A phenylalanine sits on a short helical stretch of azurin, a small bacterial copper protein that carries electrons. Around it lie loops bearing methionines and other nonpolar side chains, and a second helix carrying glutamates and a lysine. This surface is the target for a 73-residue minibinder that meets it with two helices.

Target sequence: MFNQQRKSIQRIIASSLLSGAITLLPQFALAADGCDIVIEATDAMTFSSKEIAVKKSCKAFNITLKHVGKLGKNIMGHNLVIAKEADQKAVLEDGSKAGTANEYLKPNDTRVVAYTKLIGGGEQAATQLTLAKLDTKANYVFFCSFPGHAFMMKGVVKFI

Starting binder: NELRAIRALERKMRRAFREARREIRENERESRRLDRAGSTREERRRRQHKREAQKYDFRQGQRFYRPLLRIAQ

Modelled complex:
Amino acid sequence: MFNQQRKSIQRIIASSLLSGAITLLPQFALAADGCDIVIEATDAMTFSSKEIAVKKSCKAFNITLKHVGKLGKNIMGHNLVIAKEADQKAVLEDGSKAGTANEYLKPNDTRVVAYTKLIGGGEQAATQLTLAKLDTKANYVFFCSFPGHAFMMKGVVKFI
Amino acid sequence: NELRAIRALERKMRRAFREARREIRENERESRRLDRAGSTREERRRRQHKREAQKYDFRQGQRFYRPLLRIAQ
Repeated sequence: MFNQQRKSIQRIIASSLLSGAITLLPQFALAADGCDIVIEATDAMTFSSKEIAVKKSCKAFNITLKHVGKLGKNIMGHNLVIAKEADQKAVLEDGSKAGTANEYLKPNDTRVVAYTKLIGGGEQAATQLTLAKLDTKANYVFFCSFPGHAFMMKGVVKFI
Repeated sequence: NELRAIRALERKMRRAFREARREIRENERESRRLDRAGSTREERRRRQHKREAQKYDFRQGQRFYRPLLRIAQ
């Protein structure tokens, strides 16, 4: 009576272990090799890089912005905005007019090909650059649109 | 903590505006030198767009921060 229950329990445990391996397979998160970057932004008005190198094989390129400072969004807010170099001034002008309520970007600005929300110290945000939407003949730049930040917080997008 | 953060902001912003002024002047001088050396029309336009964006952004930064930091000029 006592020994027969122990044998039955051992069979059930062995079957359960085989089932557990299947639940790990669906984690095909798009951790694409070399199709992502982390950019840090600081209280000193800097990006951690002056270049974003995008492989042409990436259909989508993931960008994470981390604000590693302590200052709040209203004083030292950062976003990361991507547009053509020729459009940067107009994006900045319309962003300034859009003001704090629109996080310094014109709503639905078609010149902006990717952007993050505005963040403060200790926060992060993400965006995705979709390569099919780009003009491959154009020069693309990234910058922060917070007033007065783009002269320090700027860089180039390179397709490699 | 808050007072220290405000003082740190003031130092960082003053440094940033000095850097910006220097970069703007350097780009203006470099652009004039390249124009004299024979730039294409497209190269001149591209440099002009960059300078105009920098000057606009510098002015907006001064306008935004001046009331908070008492930055002269």

All the structures and binding outcomes here come from computation, and none from measurement.

At the start, the binder's first helix lays Leu9 against azurin's Leu71 and Ile75, Met13 and Ala16 against its Met45, and Ala20 against that phenylalanine, Phe151. From the second helix, Tyr56 rests on azurin's Leu92 and Glu93, while Asp57 hydrogen-bonds to the target backbone from Gly148 through Phe151. Each trial mutates the best design so far.

With A20F/D57W, the binder is predicted to bind the target far less avidly. No reliable pose emerges, so only the old contacts can guide us. Tryptophan cannot reproduce the backbone hydrogen bonds of Asp57, and a ring replacing Ala20 may crowd azurin's Phe151. The pair is dropped.

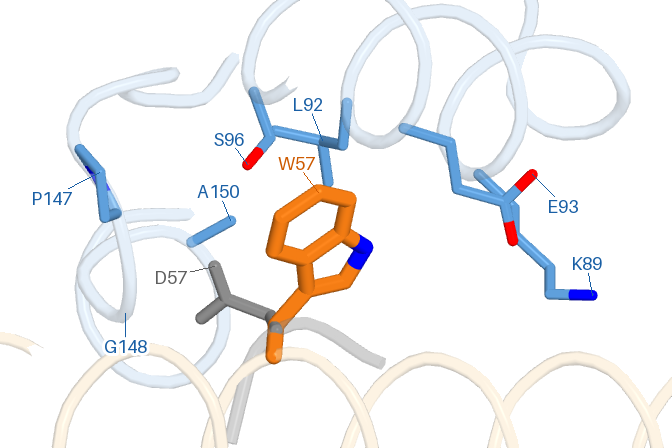
D57W near azurin's Leu92, Gly148 and Ala150, with the old side chain gray, the new one orange and target residues blue. Only one of the repeated predictions is pictured each time, with dashes for its possible hydrogen bonds; the text follows the consensus of the predictions, so the two can differ.

On the matter of Q54R/D57W, predicted binding suffers badly. The binder's Gln54 only grazes azurin's Lys154, and the variant again has no dependable placement. The shared tryptophan is the natural suspect, though it is never tested alone. The starting design stays.

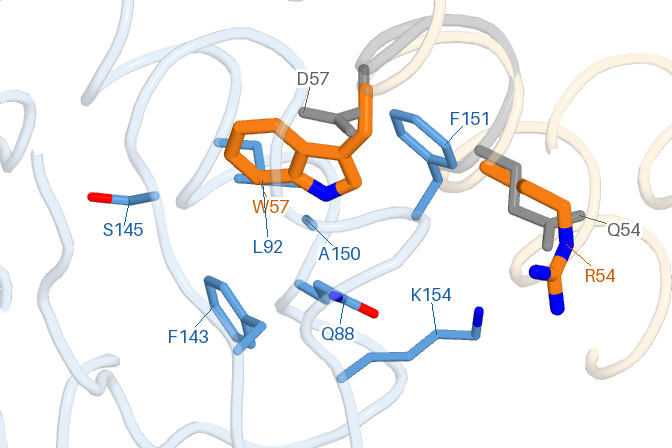
Q54R/D57W laid onto the earlier pose, beside azurin's Ala150, Phe151 and Lys154.

Per the model, L9R/E52L probably impairs recognition of the target severely. The pose is uncertain, but arginine would bring a charge to azurin's nonpolar Leu71 and Ile75, and leucine would remove an acid from beside its Lys89. Neither mutation is kept.

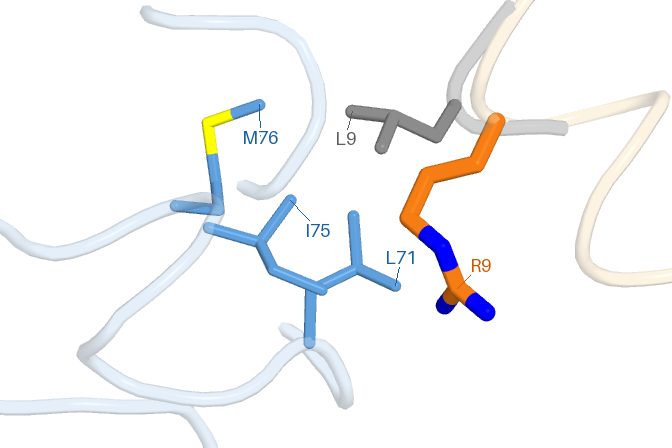
L9R laid onto the earlier pose, with azurin's Leu71, Ile75 and Met76.

For the M13D/R46I variant, the computed verdict is a greatly impaired binder. It finds no convincing pose and is set aside. Aspartate is a poor substitute for Met13 against azurin's greasy Met45, and isoleucine cannot keep Arg46's salt bridge to the target's Glu85, so either could be responsible.

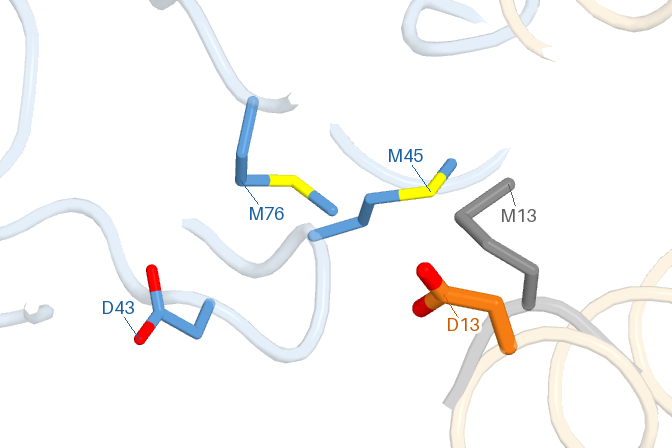
M13D laid onto the earlier pose, near azurin's Asp43, Met45 and Met76.

As for A20E/F64K, the binder ends up binding much worse in the prediction. Both mutations put charge where there was nonpolar packing, Ala20 on azurin's Phe151 and Phe64 on its Phe146 and Pro147. Stripping water from those charges may be too costly, though there is no trustworthy pose to check. The starting design still stands.

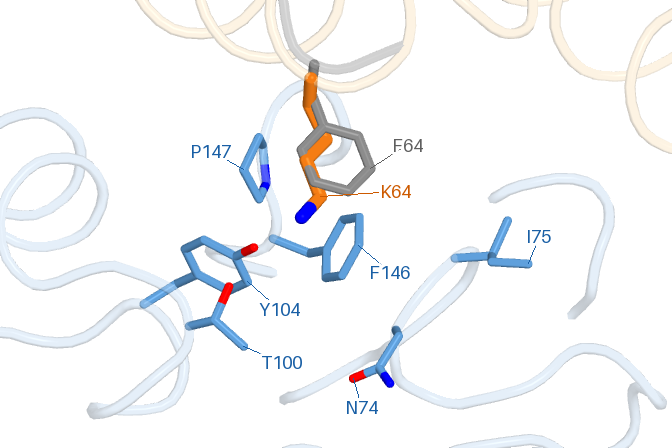
F64K laid onto the earlier pose, near azurin's Ile75, Phe146 and Pro147.

With D57N/Q60S, the modelled binder may well bind the target far more avidly. Asn57 gives up the aspartate's backbone hydrogen bonds, bonds instead to azurin's Gln88 and lies against its Ala150 and Phe151. Ser60 loses the glutamine's bond to the target's Ser96 and just brushes Gly148.

The binder also shifts. Its Glu2, Leu9 and Lys12 gain contacts with azurin's Leu71, Ala44 and Met152 respectively, while salt bridges to the target's Lys154 and Glu85 disappear. A neutral amide may be easier to bury than a carboxylate, and a shorter residue 60 may let the helices resettle, but the two effects cannot be separated. This becomes the best design so far.

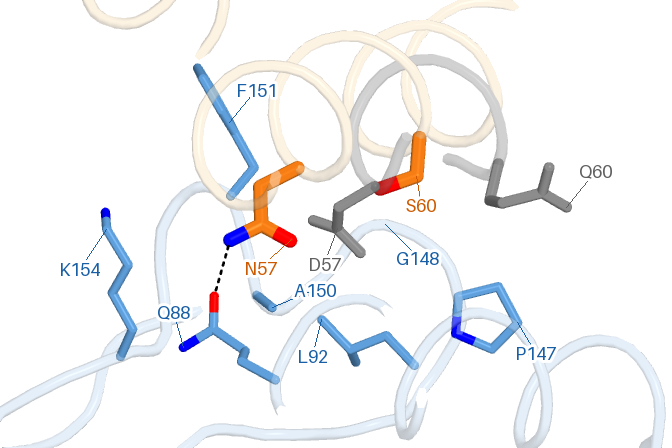
D57N/Q60S with azurin's Gln88, Gly148, Ala150 and Phe151.

Turning to A16E/A53L, computed binding improves. Glu16 reaches azurin's Met152 as well as the Phe151 that alanine touched, and Leu53 settles against the target's Gln88 and Lys89, which alanine hardly reached. Longer side chains plausibly fill spare room, although the binder's Asn57 loses its bond to Gln88. Both mutations are carried forward.

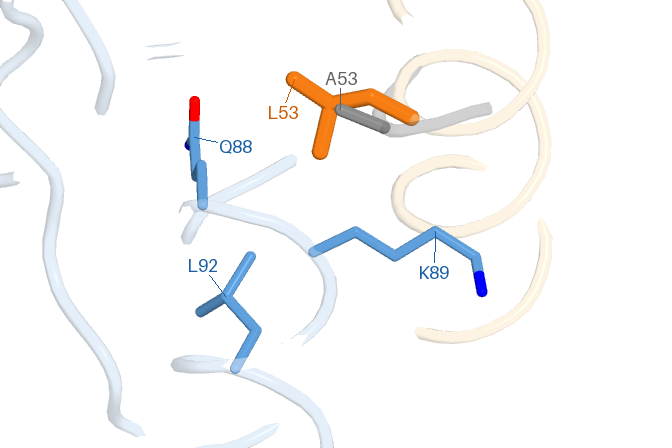
A53L beside azurin's Gln88, Lys89 and Leu92.

According to the model, E16K/Y56I probably weakens recognition a great deal. Lys16 leaves azurin's Phe151 and Met152 for the backbone of Ala44, and Ile56 lacks the tyrosine's contact with the target's Leu92. The binder shifts and loses the three first-helix contacts that Glu2, Leu9 and Lys12 had gained. A restored salt bridge to azurin's Glu85 apparently cannot compensate, and the pair is discarded.

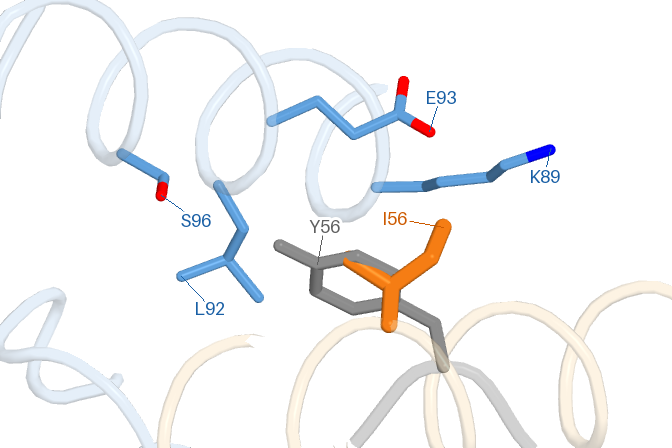
Y56I with azurin's Lys89, Leu92, Glu93 and Ser96.

The predicted verdict on L53R/L68R is a much poorer binder. It cannot be placed with confidence and is not kept. Arginine 53 would bring positive charge up to azurin's Lys89, where leucine fitted. The binder's Leu68 has no steady contact at this stage, so its part is unclear.

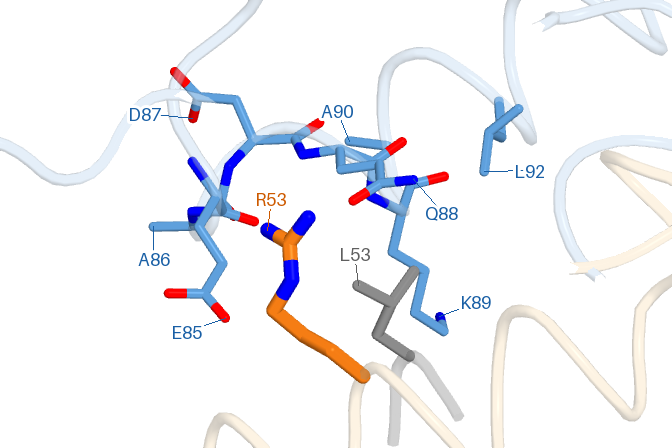
L53R laid onto the earlier pose, near azurin's Glu85, Gln88 and Lys89.

Given E16I/G61F, the binder is expected to end up binding far worse. Ile16 keeps azurin's Met152 but loses Phe151, and Phe61 presses on the target's Met45 and Gly148. In the shifted pose, the binder's Met13 leaves Met45, and Leu9 and Lys12 lose their acquired contacts. The new ring may act as a wedge. Both mutations are dropped.

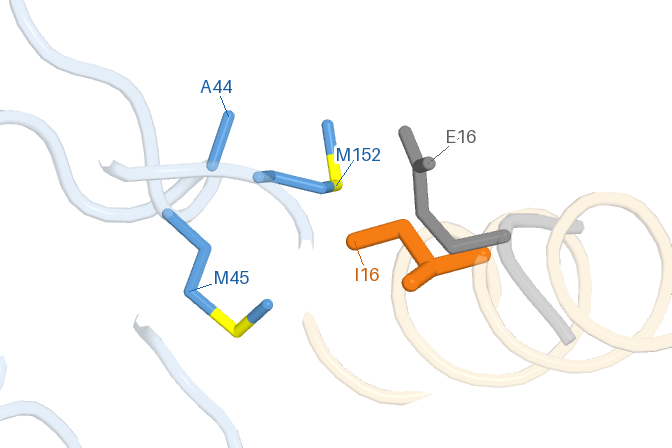
E16I, with the old binder laid onto the new pose, near azurin's Ala44, Met45 and Met152.

With E10M/K50R, the binder is predicted to hold the target more avidly. Arg50 forms a salt bridge with azurin's Glu85, which lysine scarcely touched. Binder position 10 makes no steady contact before or after, so arginine offers the visible explanation, though an indirect contribution from methionine remains possible. This is now the best design so far.

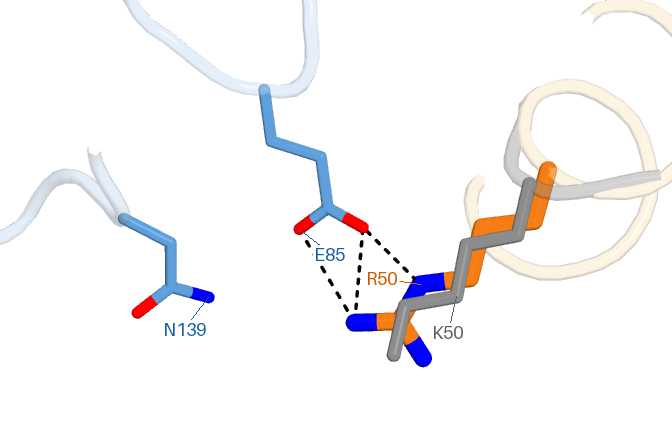
K50R with azurin's Glu85 and Asn139.

In the case of F17M/F58W, modelled binding suffers heavily. Both of these binder phenylalanines lie against azurin's Phe151, and the variant has no reliable pose. Since the replacements are also hydrophobic, shape probably matters at one or both positions. The phenylalanines stay.

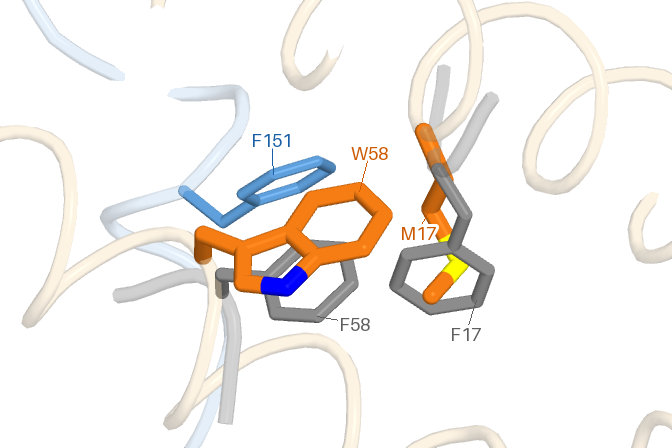
F17M/F58W around azurin's Phe151.

Per the model, I6V/N57T probably impairs recognition sharply. Val6 loses a faint touch on azurin's Leu71 and Ile75, while Thr57 still meets its Ala150 and Phe151. These local changes explain little, but the binder moves, and Glu2, Leu9 and Lys12 again lose or exchange partners. The variant is set aside.

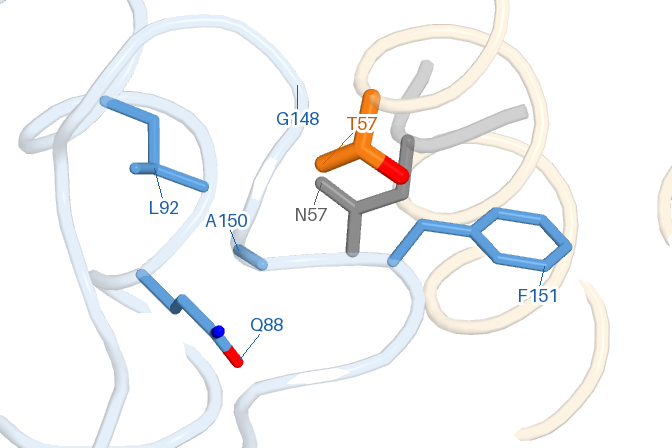
N57T near azurin's Gln88, Ala150 and Phe151.

For E16P/Y56Q, the computed verdict is a severely impaired binder. Pro16 hardly reaches azurin's Phe151 and Met152, and proline may also distort the first helix, whose three acquired contacts vanish. Gln56 keeps the target's Lys89 but loses Leu92 and Glu93, suggesting that the broad tyrosine ring covers this helix better. Neither mutation goes forward.

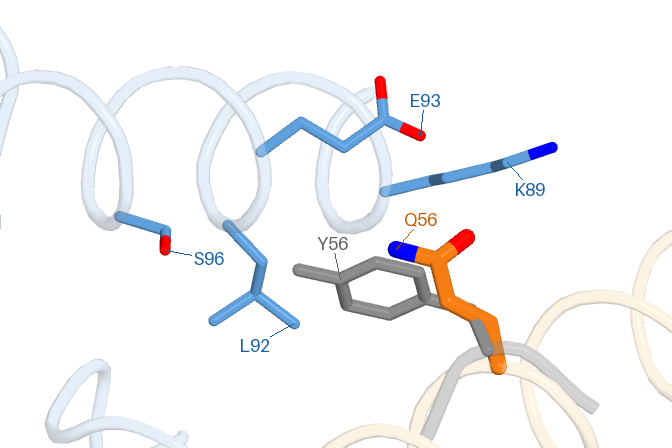
Y56Q beside azurin's Lys89, Leu92, Glu93 and Ser96.

As for E52Q/I71K, the binder ends up with much worse predicted binding. Glu52 lies against azurin's Lys89, whereas neutral glutamine only skims it, so some charge attraction may be lost. The binder's Lys71 makes no steady contact, and its Leu68, by now resting on azurin's Ile75, comes away. The changes look modest for so large a fall, and the pair is dropped.

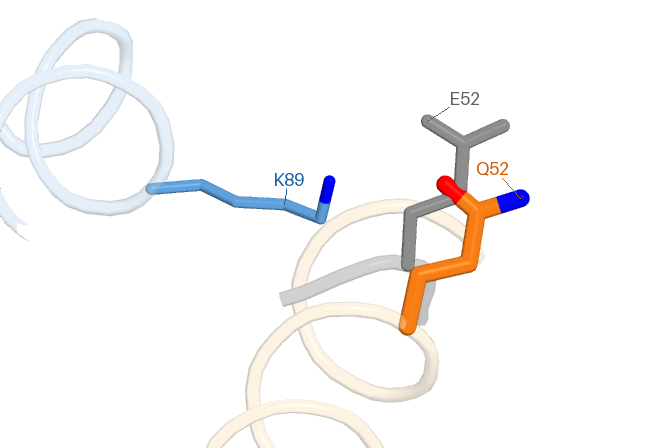
E52Q next to azurin's Lys89.

With R51I/S60T, the modelled binder may well bind about as before. Binder position 51 has no lasting contact either way. Thr60 loses the hydrogen bond that Ser60 now makes to the backbone of azurin's Gly148, which suggests that bond is dispensable. The best design so far is unchanged.

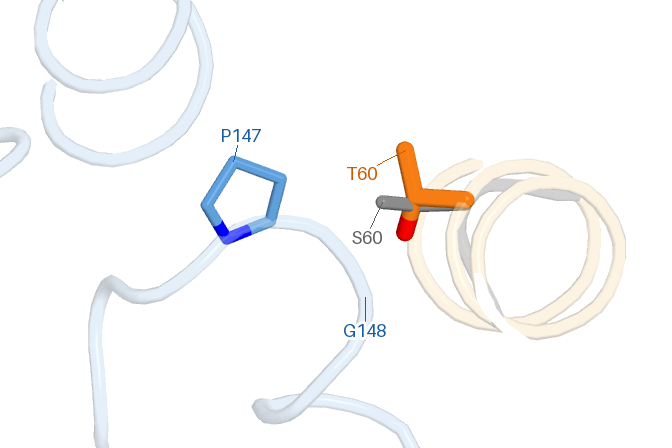
S60T beside azurin's Pro147 and Gly148.

On the matter of R50Y/L53Q, predicted binding suffers greatly. Tyr50 trades the salt bridge with azurin's Glu85 for contact with its Lys154. Gln53 hydrogen-bonds to the Glu85 backbone and keeps the target's Gln88, but loses Lys89. The binder shifts, once more giving up the three first-helix contacts, and the variant is not kept.

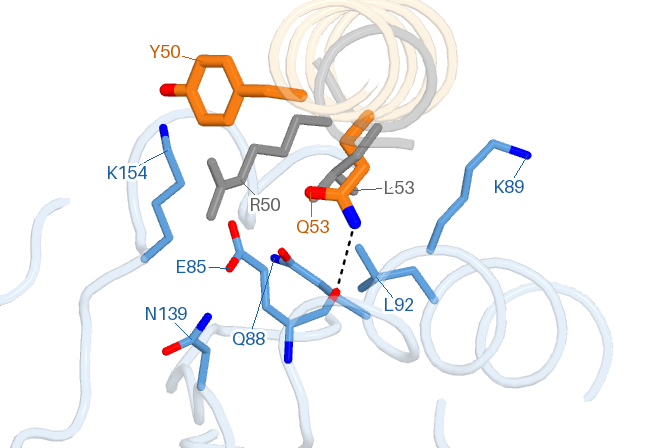
R50Y/L53Q with azurin's Glu85, Gln88, Lys89 and Lys154.

By the model's account, E16Q/F58L probably impairs recognition. Gln16 turns from azurin's Phe151 and Met152 to the Ala44 backbone, as lysine did, and Leu58 barely reaches Phe151. In the shifted pose, the binder's Ile24 and Gln54 pick up that ring, perhaps softening the loss, but the same three first-helix contacts go. These mutations are left behind too.

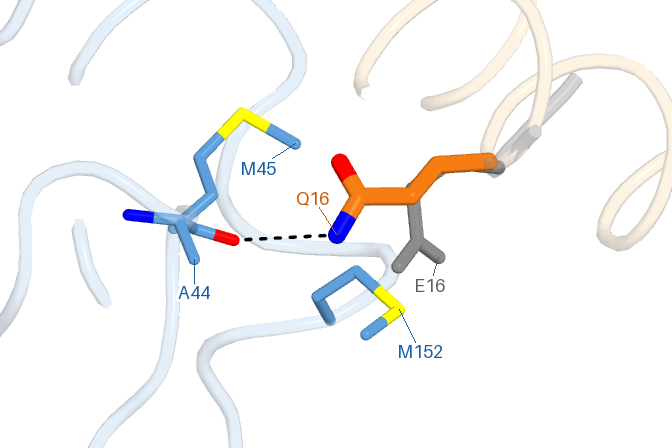
E16Q, with the old binder laid onto the new pose, near azurin's Ala44, Met45 and Met152.

The best design overall carries E10M/A16E/K50R/A53L/D57N/Q60S. It is predicted to bind far better than the starting binder, and its interface is modelled with confidence.

Final binder: NELRAIRALMRKMRREFREARREIRENERESRRLDRAGSTREERRRRQHRRELQKYNFRSGQRFYRPLLRIAQ

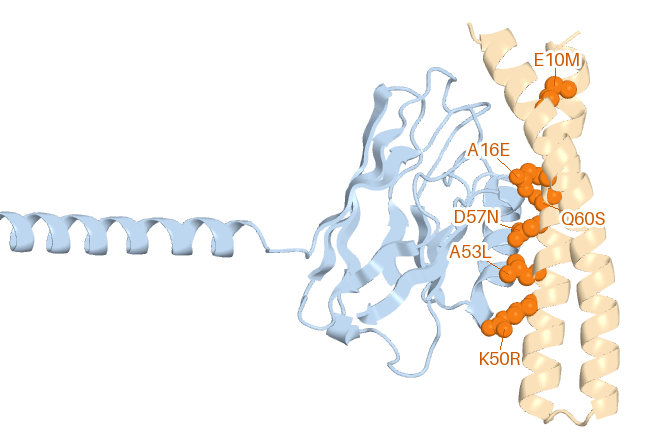
The whole final complex, with azurin pale blue, the binder pale orange and the side chains that differ from the start as orange spheres.

The predictions favor a binder that surrounds azurin's Phe151 with closely fitted side chains: phenylalanines at 17 and 58, a small alanine at 20, asparagine at 57 and a glutamate at 16 that also reaches the target's Met152. Against azurin's charged helix, they favor arginine at 50 for Glu85, glutamate at 52 for Lys89, leucine at 53 over Gln88 and Lys89, and tyrosine at 56 across Lys89, Leu92 and Glu93. The target's loops are met by the binder's nonpolar Leu9, Met13, Phe64 and Leu68, with either serine or threonine serving at 60.

The predictions argue against new charges facing those nonpolar loops, bulky rings at binder positions 57 and 61, and proline in the first helix. They also disfavor shifts that pull the binder's Glu2, Leu9 and Lys12 off azurin's Leu71, Ala44 and Met152, even when a hydrogen bond or salt bridge appears elsewhere. Because the mutations all come in pairs, each preference at a single position remains an inference.